# Editing a minibinder against an HD domain phosphohydrolase

The target is an HD domain-containing phosphohydrolase from Paenibacillus, possibly just one domain of the full protein. Its site is a largely helical surface where leucines and isoleucines lie among charged side chains and a few loops.

Target sequence: MAEYSVIIGQLAGLSGKTLDNLRKSALLHDIGKIGVRDSVLFKDGKLTDEEFDQIKSHPVQGENILRQIEPAEKMAPYLSGVRSHHERYDGKGYPDGLAGLSIPLYGRIIAVADAYDAMTSDRPYRKGMDHDRALDILEQGKGSQWDPEFAGLFLSYLGNGKEYKVNIEEARNKSEDHVLA

Starting binder, 68 residues: MKRRIIFNVYRILDRLLEFIKEKPDDEEEEEVERLEKLVEKAKEGKLNKKEIKKLVIAIVKIWFEFDD

The binder presents its first and third helices. Its Val9 and Ile12 meet the target around Ile31 and Ile34, while its third helix runs from target Ile34 past Ile69 to Leu28 and Met75. Nothing here was measured: the structures and all effects on binding are a model's predictions. Each trial edits the best design so far, called the reference.

## Trial 1: K23R

Binder Lys23 sits in a loop with no lasting target contact. The arginine variant is superior by the score and becomes the reference. Arg23 keeps the positive charge and also stays clear of the target, while binder Asp67 stops resting against target Lys24. The contacts do not explain the gain.

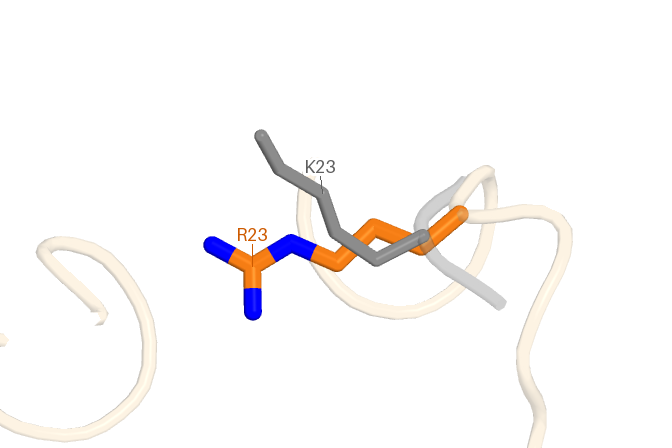
K23R, with no target residue near enough to draw; in close-ups the old side chain is gray, the new one orange and target residues blue. The close-ups each come from a single predicted structure, whose polar contacts are dashed; some don't hold up in repeat predictions, and the text doesn't count them.

## Trial 2: R4M + L16F

In the reference, binder loop residue Arg4 lies against target Pro124 and Tyr125, and Leu16, in the first helix, grazes target Leu28. The pair brings a predicted loss. Met4 holds no contact, while Phe16 reaches target Leu27 and Leu28, and binder Trp63 loses Leu28. The ring may compete with the tryptophan, though neither edit is isolated.

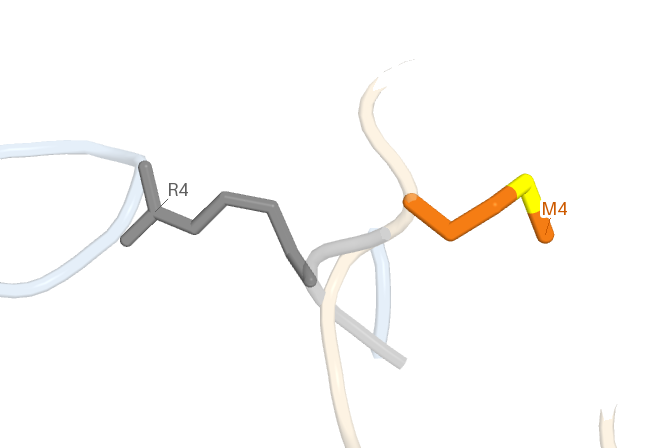
R4M, with the old binder laid onto the new pose and no target residue in range.

## Trial 3: L16M

Binder Leu16, at the edge of target Leu28, now changes alone. Methionine is inferior by the score. It settles against target Leu27, but binder Trp63 again loses Leu28, and binder Ile12 loses target Ile31. A longer reach here seems to disturb the neighbours' packing.

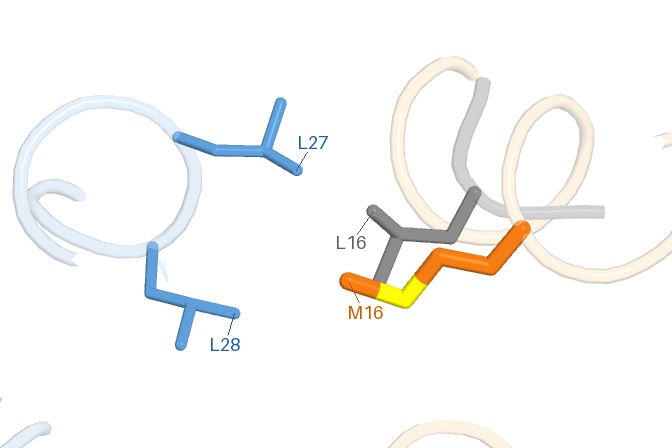
L16M beside target Leu27 and Leu28.

## Trial 4: P24Y

Binder Pro24 is a loop residue that stays off the target. With tyrosine comes a predicted loss. Tyr24 finds no partner either, yet the binder repositions and its Val60 leaves target Leu28 and Leu66. Proline restricts the backbone, so it may help set the loop's shape.

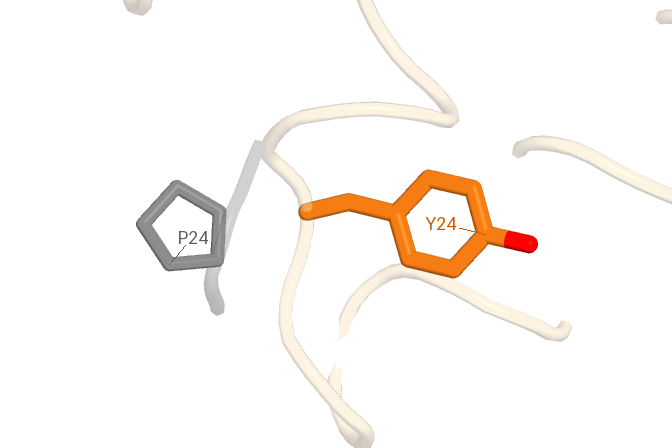
P24Y, with the old binder overlaid on the new pose and no target residue nearby.

## Trial 5: K61Y + D68L

Binder Lys61, in the third helix, leans on target Ile69, and the terminal Asp68 brushes target Lys74. By the score, the variant is inferior. Tyr61 keeps Ile69 and Leu68 makes a backbone hydrogen bond to target Arg23, in an altered pose. Removing a carboxylate near basic target residues could be costly, but so could the bulkier ring.

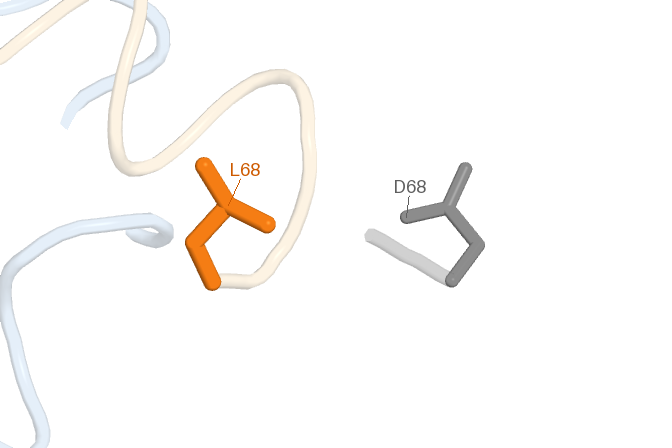
D68L, with the old binder superposed on the new pose and no target residue close enough to show.

## Trial 6: I12H

From the first helix, binder Ile12 contacts target Asp30 and Ile31. The edit gives a predicted loss. His12 retains only Asp30, the binder moves, and its Val60 parts from target Leu28 and Leu66. A flat, polar ring is probably a poor substitute for an aliphatic side chain against Ile31.

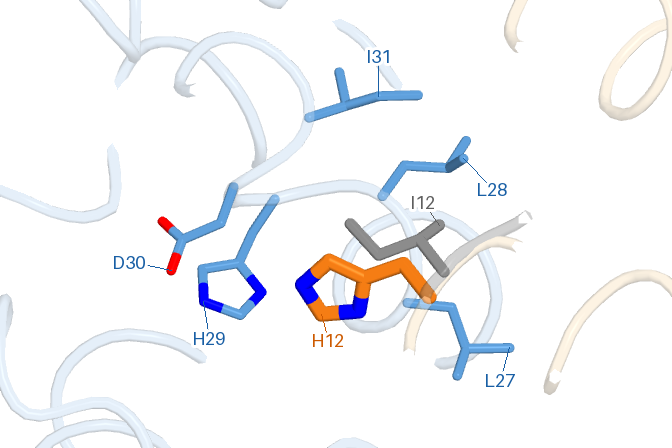
I12H with target Leu27, Leu28, His29, Asp30 and Ile31.

## Trial 7: R4F

This edit replaces binder Arg4, the neighbour of target Pro124 and Tyr125. The score is essentially unchanged, and the reference stays. Phe4 only skims Pro124, suggesting that the arginine's contacts are dispensable.

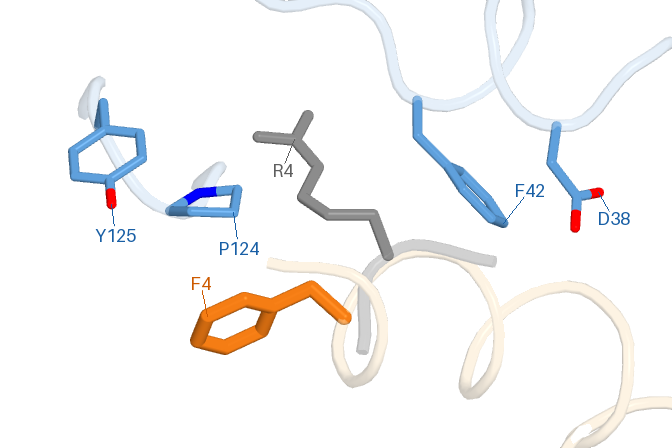
R4F near target Asp38, Phe42, Pro124 and Tyr125.

## Trial 8: I5V + K53W

Binder Ile5, in the opening loop, touches target Asp38, while Lys53, in the third helix, touches target Ile65. Together the edits are inferior by the score. The shorter Val5 loses contact. Trp53 spans target Ile65 and Gln68, but binder Val60 comes away from target Leu28 and Leu66. The indole may prop the helix away, although the valine could also be responsible.

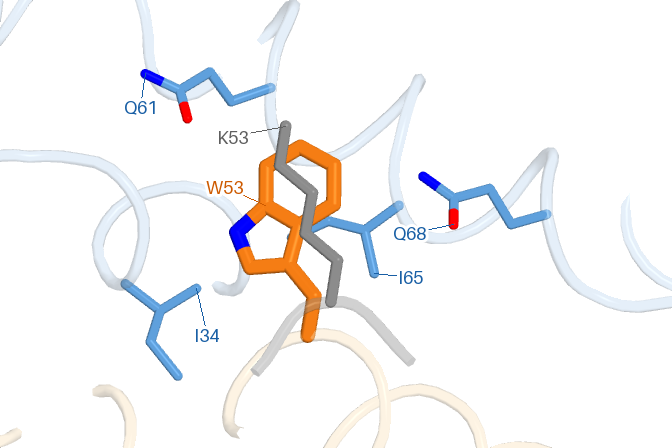
K53W among target Ile34, Gln61, Ile65 and Gln68.

## Trial 9: V9M

Binder Val9 sits in the first helix against target Lys33 and Ile34. A predicted loss follows. Met9 keeps only Ile34, and binder Ile12 loses target Ile31. The compact, branched valine appears to fit this spot better than a long, flexible chain.

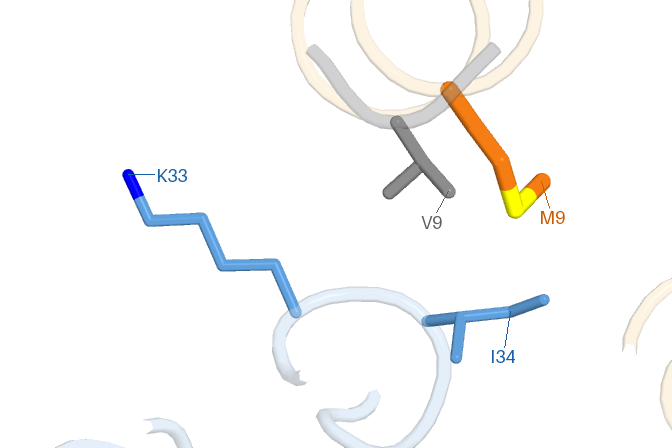
V9M next to target Lys33 and Ile34.

## Trial 10: N8P + R15E + P24Y

Binder Asn8, in the first helix, and Pro24 have no regular target partner, while Arg15 lies along target Leu27. The combination is inferior by the score. Pro8 and Tyr24 make no lasting contact, Glu15 hardly reaches Leu27, and binder Ile12 and Val60 both lose hydrophobic partners. P24Y was already unfavorable alone, and a proline may strain the helix.

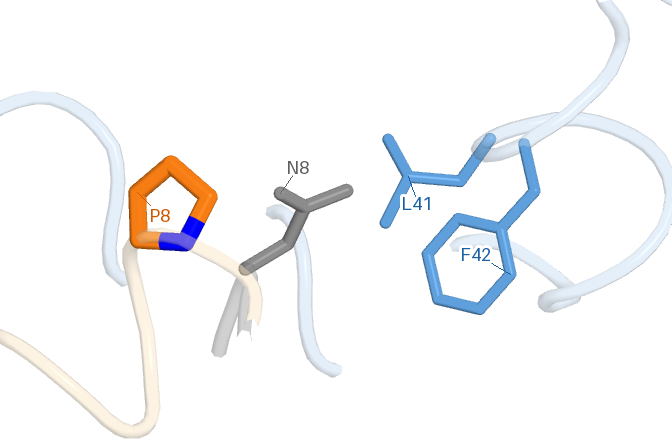
N8P near target Leu41 and Phe42.

## Trial 11: R15Q + V56R + F66Q

Binder Arg15 contacts target Leu27. In the binder's third helix, Val56 meets target Ile31 and Ile65, and Phe66 meets target Glu70, Pro71 and Lys74. The predicted loss is large, and the binder can no longer be placed reliably, so no new contacts can be read. Forcing a long, charged arginine between two isoleucines is a plausible cause, though it is not tested alone.

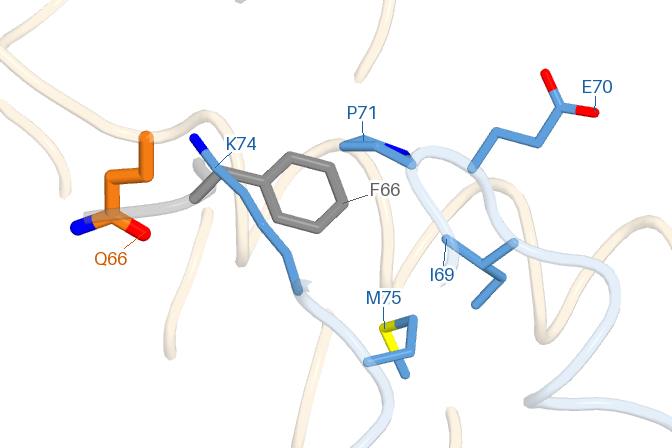
F66Q, with the variant laid onto the earlier pose beside target Ile69, Glu70, Pro71, Lys74 and Met75.

## Trial 12: I57M + K61Q

On the third helix, binder Ile57 touches target Ile65, Gln68 and Ile69, and Lys61 shares Ile69. This variant is inferior by the score. Met57 gives up Ile65, while Gln61 keeps Ile69 and hydrogen-bonds to the backbone of target Glu70. Losing a positive charge near that glutamate may matter, but the two edits cannot be separated.

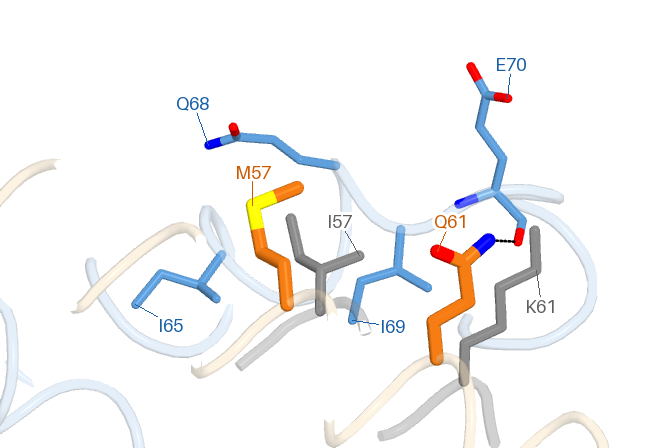
I57M + K61Q with target Ile65, Gln68, Ile69 and Glu70.

## Trial 13: R15Q + L16A + F66K

Binder Arg15 rests on target Leu27, Leu16 just reaches target Leu28, and Phe66 covers target Glu70, Pro71 and Lys74. The result is a predicted gain, and all three edits enter the reference. None of the new side chains keeps a target contact. Instead the binder resettles, and its Asp67 gains a salt bridge to target Arg23 and a backbone hydrogen bond to target Lys24.

Shedding bulk at the rim may allow this seating, though no edit can be credited alone. Since R15Q is tolerated here and position 66 can do without its ring, suspicion for trial 11 falls more heavily on V56R.

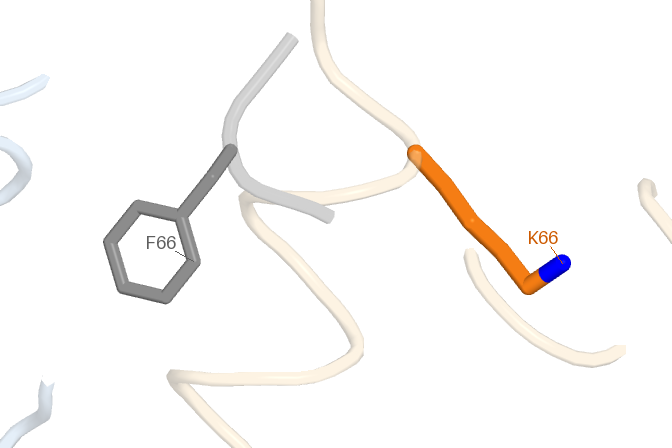
F66K, with the old binder laid onto the new pose and no target residue within range.

## Trial 14: I6S + V60N + F64L

Binder Ile6, in the opening loop, has no stable partner. In the third helix, Val60 contacts target Leu28 and Ile69, and Phe64 nestles among target Lys24, Leu28, Met75 and Tyr78. The variant is far inferior by the score, with no trustworthy bound arrangement. Burying asparagine's polar amide in a hydrophobic patch is a likely cost, and leucine may fill the phenylalanine's space poorly.

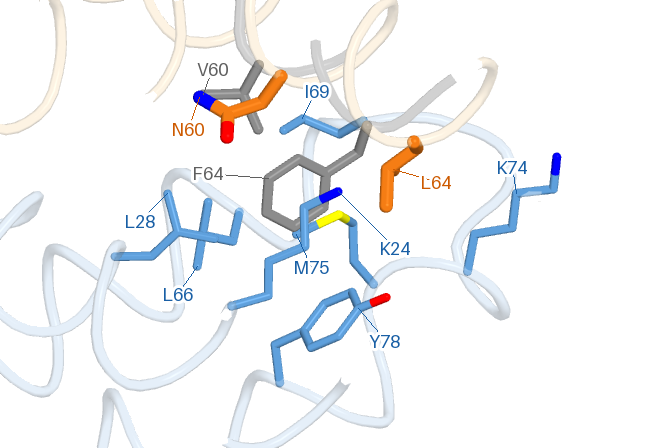
F64L + V60N with target Lys24, Leu28, Leu66, Ile69, Lys74, Met75 and Tyr78.

## Trial 15: I57K + F64M

Binder Ile57 now touches target Gln68 and Ile69, while Phe64 lies among target Lys24, Leu28, Met75 and Tyr78. This pair is superior by the score and is carried forward. Lys57 keeps Ile69 and hydrogen-bonds to Gln68, Met64 retains the ring's partners except Leu28, and binder Lys61 gains a hydrogen bond to the backbone of target Glu70. Lysine's nonpolar stem and polar tip seem suited to this mixed edge, and methionine stays hydrophobic, but their separate shares are unknown.

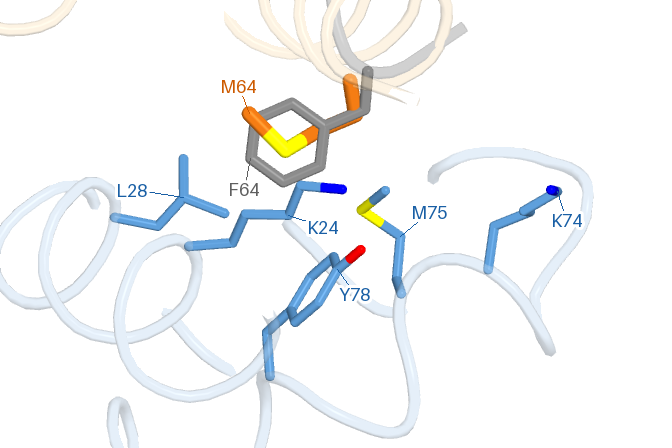
F64M among target Lys24, Leu28, Lys74, Met75 and Tyr78.

## Trial 16: V39L

Binder Val39 belongs to the second helix, off the interface. Leucine leaves the score about level and is not kept. It makes no target contact either, and small contact changes elsewhere apparently amount to little.

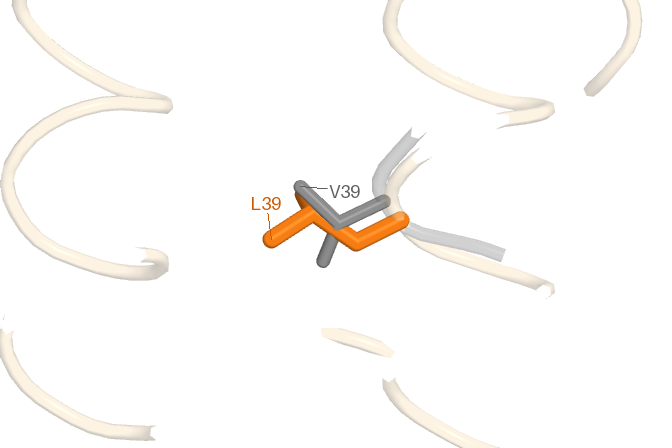
V39L, with no target residue close enough to draw.

## Trial 17: I6S + F7E

In the current reference, binder Ile6 touches target Phe42, and Phe7, in the first helix, has no persistent contact. The edits yield a predicted gain and are kept. Ser6 lies against target Lys33, and Glu7 grazes target Pro124. Binder Asn8 also picks up Lys33 and binder Val9 gains target Ile31, although binder Arg11 approaches the like-charged target Arg123.

Serine and glutamate often stabilize the start of a helix, which may help seat this one. Tolerance of I6S here also points to V60N or F64L as the problem in trial 14.

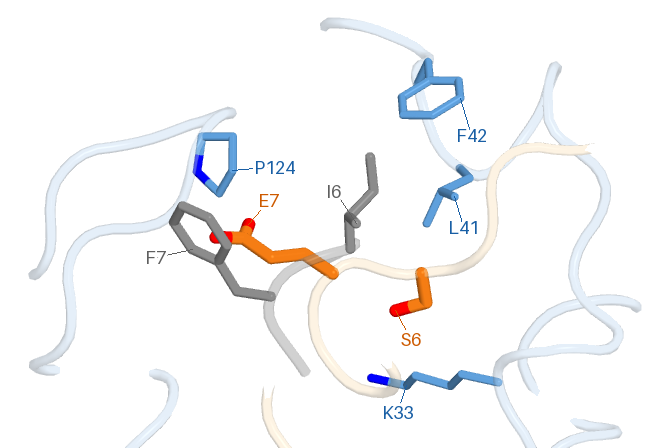
I6S + F7E with target Lys33, Leu41, Phe42 and Pro124.

## What the predictions favor

The best design carries I6S + F7E + R15Q + L16A + K23R + I57K + F64M + F66K. It is far superior to the start by the score, and its interface is predicted with confidence.

Final binder: MKRRISENVYRILDQALEFIKERPDDEEEEEVERLEKLVEKAKEGKLNKKEIKKLVKAIVKIWMEKDD

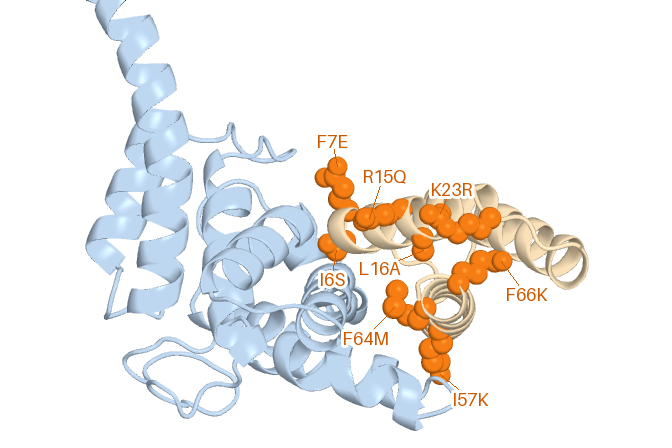
The final complex, with the target pale blue, the binder pale orange and side chains that differ from the start as orange spheres.

The predictions favor a closely fitted hydrophobic centre. Binder Val9, Ile12, Ile52 and Val56 supply branched aliphatic side chains to target Ile31 and Ile34, and binder Val60 does so for target Leu28 and Ile69. Binder Trp63 covers target Leu27 and Leu28, while position 64 suits a sizeable nonpolar residue, such as methionine, against target Met75 and Tyr78.

Around that centre they favor polar partners: binder Asn8 for target Asp30, lysines at binder 57 and 61 for target Gln68 and the Glu70 backbone, and binder Asp67 for target Arg23. Small or polar residues suit binder positions 6, 7, 15, 16 and 66, although that evidence comes from combined edits.

The changes to avoid are a longer side chain at binder 9 or 16, histidine at 12, tyrosine in place of Pro24 and, less certainly, polar or charged residues at 56 and 60. Extra contact at an edited position is a poor guide when the neighbouring hydrophobic residues lose theirs.